# Designing an antibody against a bacterial cation transporter

The binder, an antibody Fv, covers two neighbouring surfaces of a cation transporter from Gammaproteobacteria: a stretch of β-strands and a helical face rich in charged side chains. The target sequence may represent just one domain of the protein.

Target sequence: MNKEPSSPCACSGGNGQQTACASEQASTETTVFHVSNMDCRNEEALVRRTLEGMPGVERLLFDLPQRLLTISHREVSADALEQALNSVGMKAQAFRD

Starting antibody: VH: QVQLVQSGAEVKKPGASVKLSCKASGYDFLWYYINWVRQAPGQGLEWIGRIIPLYGTTSYAQKFQGRATLTADESTSTAYMELSSLRSEDTAVYFCARESYIGDGLVLEYWGQGTLVTVSS VL: DIQMTQSPSSLSASVGDRVTITCRASQSISSFLNWYQQKPGKAPKLLIYAASSLQSGVPSRFSGSGSGTDFTLTISSLQPEDFATYYCQQSYSDPFTFGQGTKVEIK

Residues are numbered sequentially along each chain, rather than by an antibody convention. All structures and outcomes here are computed, not measured, and real binding may differ. Each step edits the parent, meaning the best design so far.

## The helical face and the edge of the strands

In step 1, heavy-chain G105A with light-chain S30Y+F32Y is predicted to leave binding about the same. In CDR-L1, the hydroxyl of Y32 allows new hydrogen bonds to target N42 and the backbone around R41, while position 30 gives up its own bond to N42. A105, in CDR-H3, makes no steady contact. Gains and losses may cancel, and the parent stays.

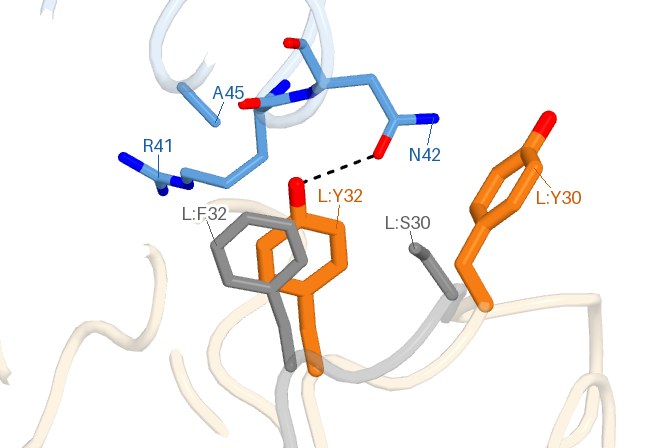
Light-chain F32Y+S30Y near target R41, N42 and A45, with old side chains gray, new ones orange and target residues blue. In every panel, a dashed line is a polar contact in that particular model; the text follows the consensus of the predictions, so the two can differ.

Step 2 assesses heavy-chain D28S+L54I+Y55A, and the variant is predicted to fall far below the parent. It has no reliable placement on the target, so we reason from the old contacts. D28, in CDR-H1, forms a salt bridge with target R59. In CDR-H2, L54 and Y55 lie against target L61, and Y55 hydrogen-bonds to T70. Serine removes the charge and alanine most of the bulk, and either could be costly.

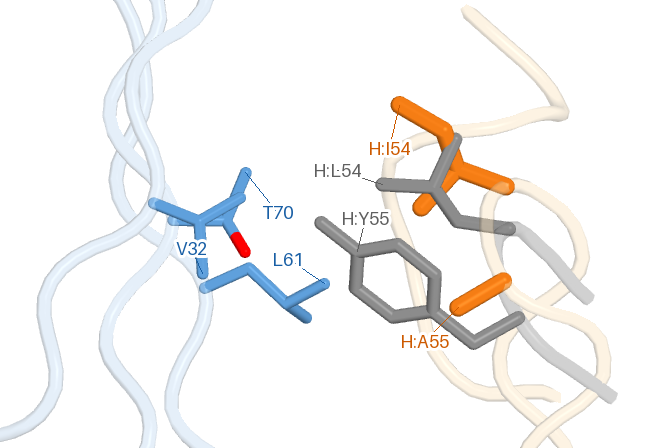
Heavy-chain Y55A+L54I beside target V32, L61 and T70.

For step 3, our model suggests that heavy-chain D28L with light-chain Y92K+D94F greatly hinders recognition of the target. The docking becomes uncertain. In the parent's CDR-L3, Y92 rests against target R41 and bonds to it through the backbone, while D94 pairs with its charge. The edits remove the acidic partners of both R41 and R59, and put a potentially repulsive lysine near R41.

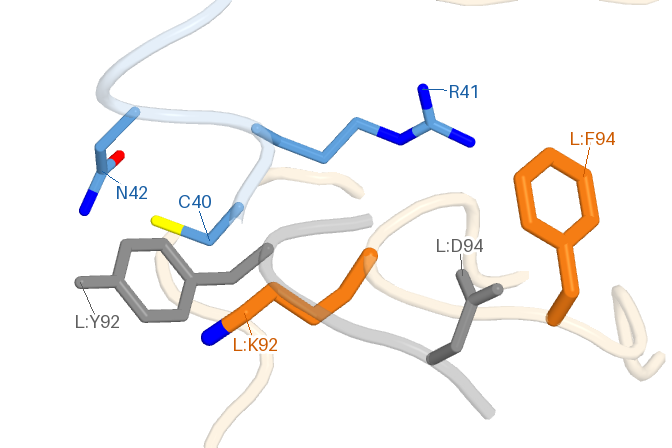
Light-chain Y92K+D94F beside target C40, R41 and N42.

Applied in step 4, heavy-chain D28W+D104Q with light-chain S30T is predicted to be highly detrimental to binding. T30 preserves the hydrogen bond to target N42, and Q104, like the aspartate before it, only grazes the helix. W28 still lies against target R59 but cannot form a salt bridge. That lost charge pair is the clearest suspect, though it is not tested alone.

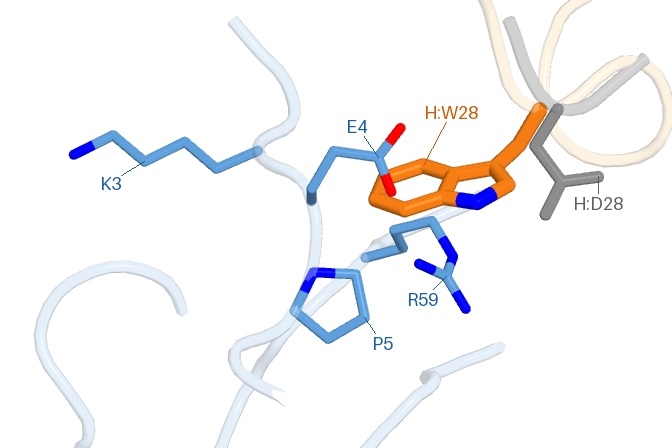
Heavy-chain D28W with target K3, E4, P5 and R59.

In step 5, heavy-chain I52R with light-chain F32Y+Y92N is expected to weaken binding sharply. No dependable complex emerges. I52 normally touches target L61, a nonpolar neighbour ill suited to arginine, and asparagine removes the ring that Y92 sets against target R41. F32Y, tolerated in step 1, is the least likely cause.

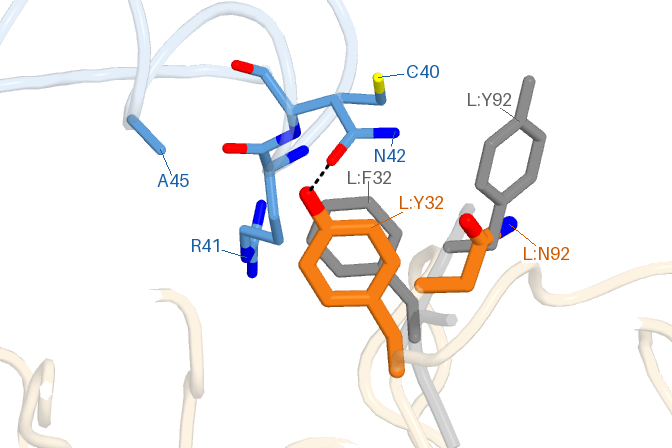
Light-chain F32Y+Y92N near target C40, R41, N42 and A45.

Step 6 assesses heavy-chain T58A with light-chain S30Y+F32Y, and the variant is predicted to outperform the parent. Y32 again adds hydrogen bonds to target N42 and the R41 backbone, while Y30 only brushes N42. The sole difference from step 1 is T58A in place of G105A. Neither position touches the target steadily, so contacts do not explain the different outcome. This variant becomes the parent.

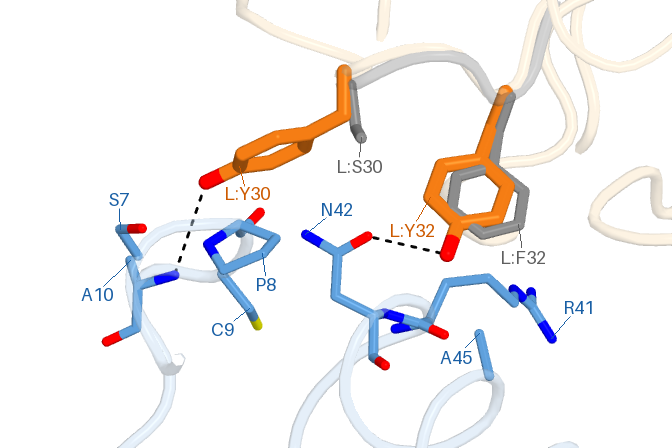
Light-chain F32Y+S30Y, with the old binder overlaid on the new pose, near target S7 to A10, R41, N42 and A45.

## CDR-H1 and the strand surface

For step 7, our model suggests that heavy-chain W31D with light-chain S93W severely hinders recognition. The variant cannot be placed with confidence. W31 spreads across target T30, R59, L60, L61, T70 and S72, a broad patch that a small, charged aspartate is unlikely to cover. S93 lies at the fringe of target R41, where tryptophan might also cause crowding.

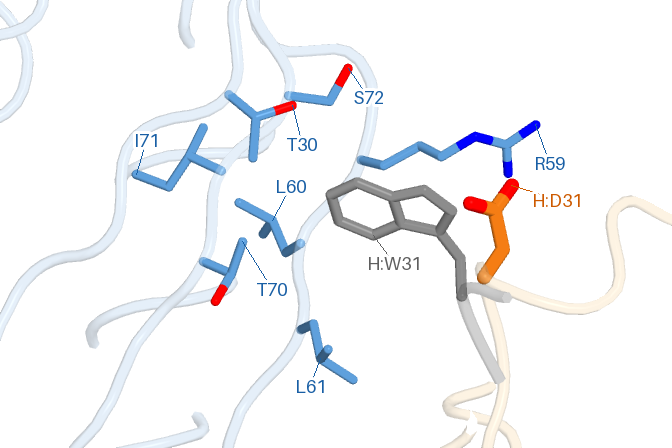
Heavy-chain W31D, overlaid on the parent's pose, with target T30, R59 to L61 and T70 to S72.

Applied in step 8, heavy-chain D28N+W31Q+Y101K is predicted to do serious harm to binding. Its position on the target is again uncertain. The edits remove the charge facing target R59 and the large ring on the strands. In CDR-H3, Y101 hydrogen-bonds to target E44 and leans on R48, so lysine there could attract one neighbour while repelling the other.

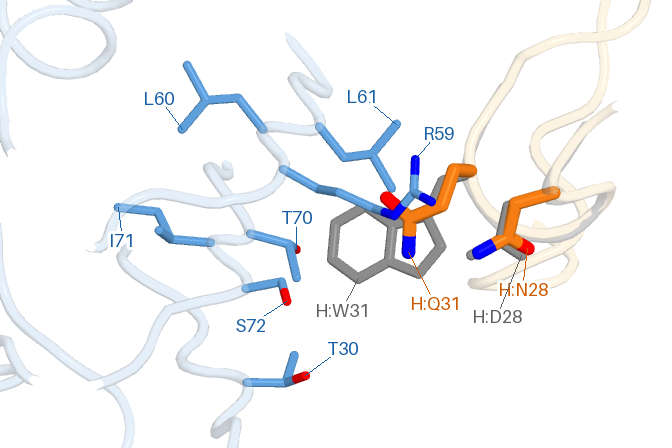
Heavy-chain W31Q+D28N, overlaid on the parent's pose, with target T30, R59 to L61 and T70 to S72.

In step 9, heavy-chain W31F+Y33F with light-chain Y92T is predicted to weaken binding greatly. No trustworthy pose results, although both heavy-chain positions stay aromatic. Phenylalanine offers less surface than W31, and lacks the hydroxyl with which Y33 can bond to the backbone of target F62. Y92T also takes a ring away from target R41, so the blame cannot be divided.

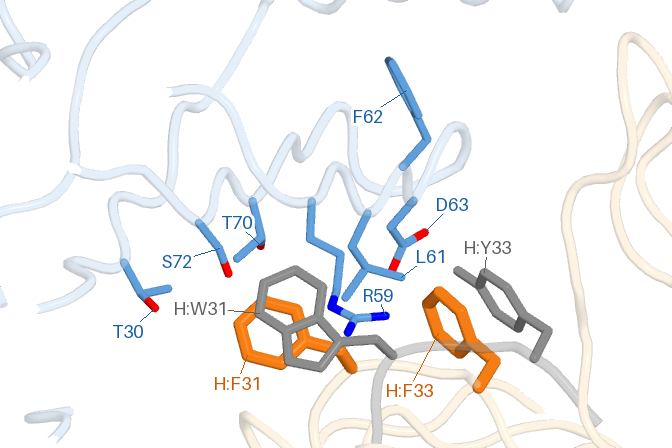
Heavy-chain W31F+Y33F with target T30, R59, L61, F62, D63, T70 and S72.

## CDR-H2 and CDR-H3

Step 10 assesses heavy-chain Y55Q+Y101E, and the variant is predicted to underperform the parent. Q55 keeps the hydrogen bond to target T70 but loses contact with L61. E101 gains a salt bridge to target R48, yet sits close to the equally negative E44. Repulsion and lost nonpolar contact plausibly outweigh the new charge pair.

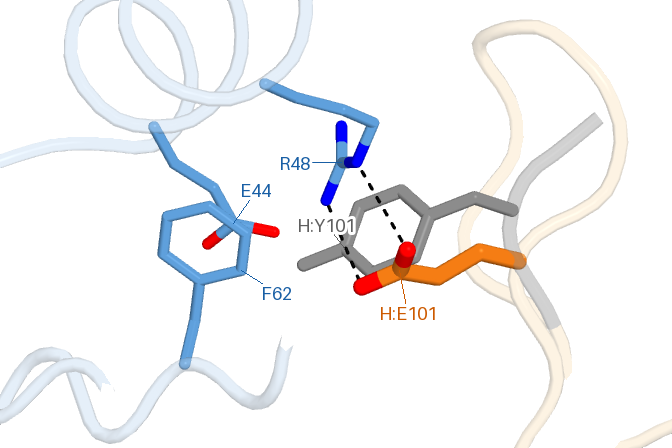
Heavy-chain Y101E with target E44, R48 and F62.

For step 11, our model suggests that heavy-chain I52A+Y55L enhances recognition. Both smaller side chains still meet target L61, and heavy-chain W31 now reaches target I71. The bond from position 55 to target T70 disappears. Read with step 10, this suggests that nonpolar contact with L61 matters more than that bond. Both edits are carried forward.

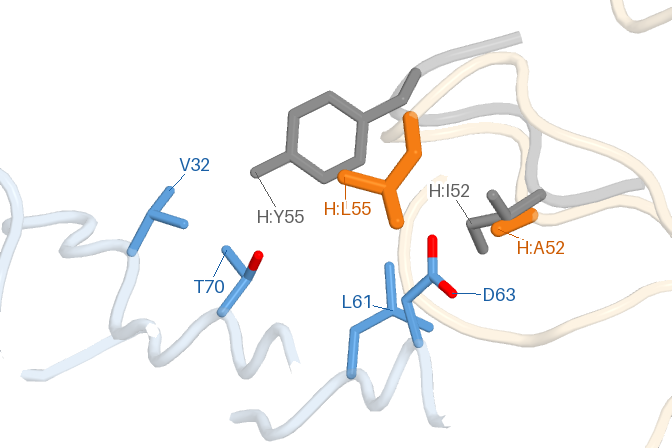
Heavy-chain Y55L+I52A with target V32, L61, D63 and T70.

Applied in step 12, heavy-chain Y101V+G105A with light-chain P95A is predicted to benefit binding. V101 gives up the hydrogen bond to target E44 but stays against R48, and neither alanine makes steady contact. Elsewhere on the heavy chain, L55 now touches target D63, T57 hydrogen-bonds to it, and D104 settles against target A45. The loops may be seating better, though no single edit can be credited. This variant becomes the parent.

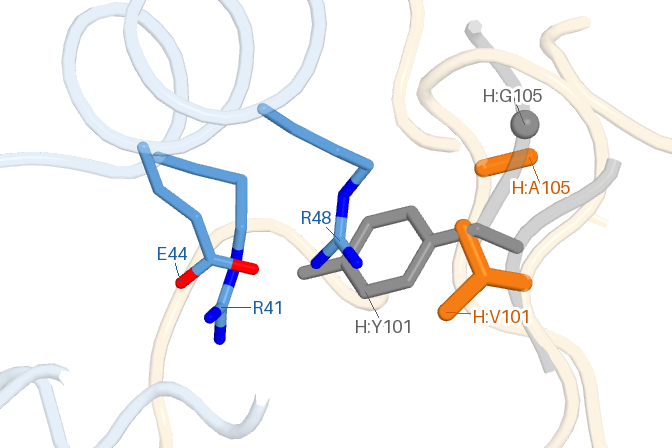
Heavy-chain Y101V+G105A with target R41, E44 and R48.

## Around target D63 and the flanking arginines

In step 13, heavy-chain D28L+L55I with light-chain Y30R is expected to weaken binding severely. The model finds no convincing pose. Leucine cannot pair with target R59, and isoleucine, branched nearer the backbone, may fit target L61 and D63 less well than L55. Light-chain position 30, which only skims target N42, brings positive charge toward an arginine-rich helix.

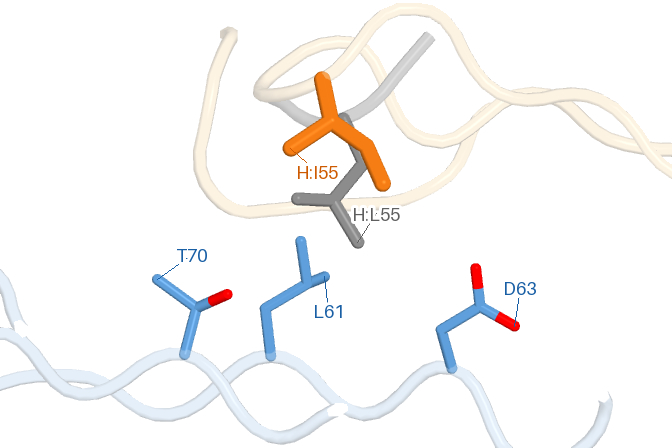
Heavy-chain L55I, overlaid on the parent's pose, with target L61, D63 and T70.

Step 14 assesses heavy-chain R50Y+T57H with light-chain D94F, and the variant is predicted to trail the parent by a wide margin. Y50 removes a positive charge near target R41 and hydrogen-bonds to D63, while H57 trades its position's bond to D63 for contact with Q66. F94 stays against target P65 but loses the salt bridge to R41. Heavy-chain A52 and L55 also come away from target L61. These losses appear to outweigh the relief of repulsion.

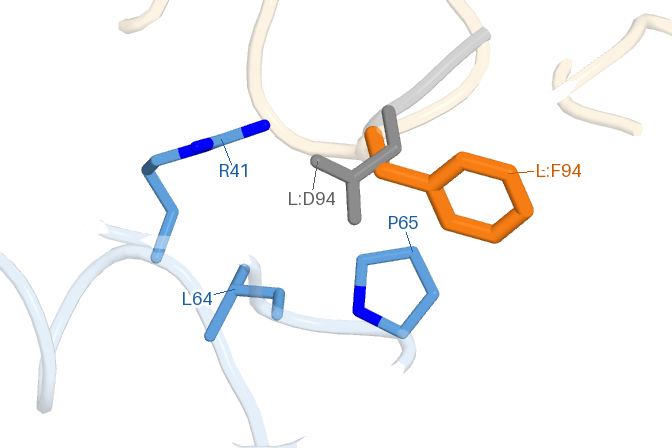
Light-chain D94F with target R41, L64 and P65.

For step 15, our model suggests that heavy-chain D28N+T57D with light-chain Y92F strongly hinders recognition. The binding geometry is unresolved. Asparagine resembles D28 in shape but lacks the charge for target R59, and D57 puts an acid where threonine bonded to the acidic target D63. Y92F keeps the ring beside target R41, so its own effect is unclear.

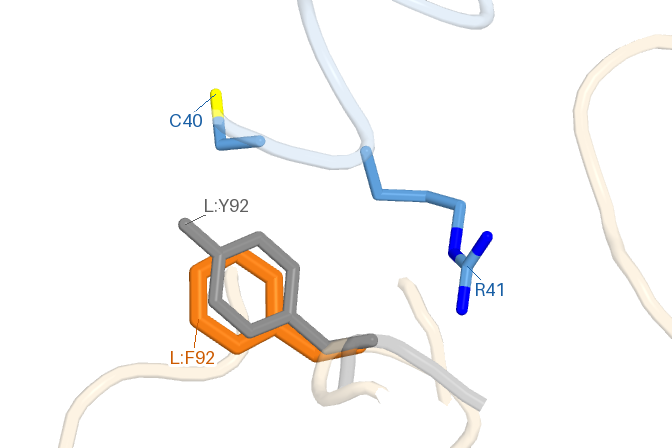
Light-chain Y92F, overlaid on the parent's pose, with target C40 and R41.

## The whole interface

The best design comes from step 12. It carries heavy-chain I52A+Y55L+T58A+Y101V+G105A and light-chain S30Y+F32Y+P95A. It is predicted to bind far better than the starting antibody, with a confidently modelled interface.

Final antibody: VH: QVQLVQSGAEVKKPGASVKLSCKASGYDFLWYYINWVRQAPGQGLEWIGRIAPLLGTASYAQKFQGRATLTADESTSTAYMELSSLRSEDTAVYFCARESVIGDALVLEYWGQGTLVTVSS VL: DIQMTQSPSSLSASVGDRVTITCRASQSIYSYLNWYQQKPGKAPKLLIYAASSLQSGVPSRFSGSGSGTDFTLTISSLQPEDFATYYCQQSYSDAFTFGQGTKVEIK

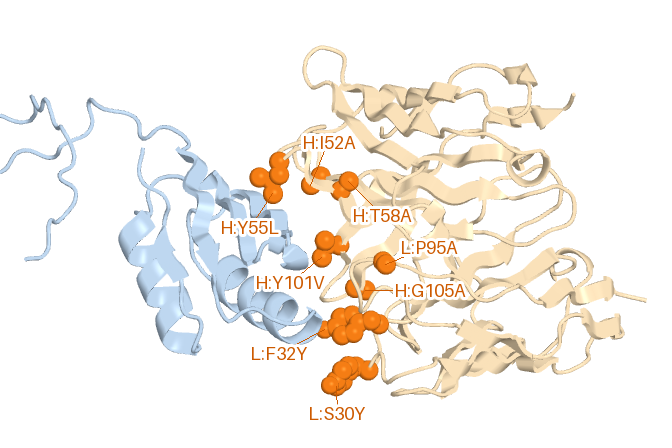
The final complex, with the target pale blue, the binder pale orange and side chains that differ from the start as orange spheres.

On the strands, the predictions favor an acid at heavy-chain 28 facing target R59, a broad tryptophan at 31, and a tyrosine at 33 bonding to the F62 backbone. Target L61 suits nonpolar company from heavy-chain A52, L54 and L55, and target D63 suits a neutral hydrogen-bonding partner such as heavy-chain T57.

On the helical face, they favor surrounding target R41 with light-chain Y32, Y92, the acidic D94 and the CDR-L3 backbone, with Y32 also bonding to target N42. In the heavy chain, an uncharged V101 suits the spot near target E44 and R48, and D104 pairs with target R49.

The predictions argue against removing the acids opposite target R59 and R41, shrinking heavy-chain W31, replacing light-chain Y92, or adding charge at heavy-chain 52, 57 or 101. Every step changes several residues at once, so these preferences are inferences from combinations.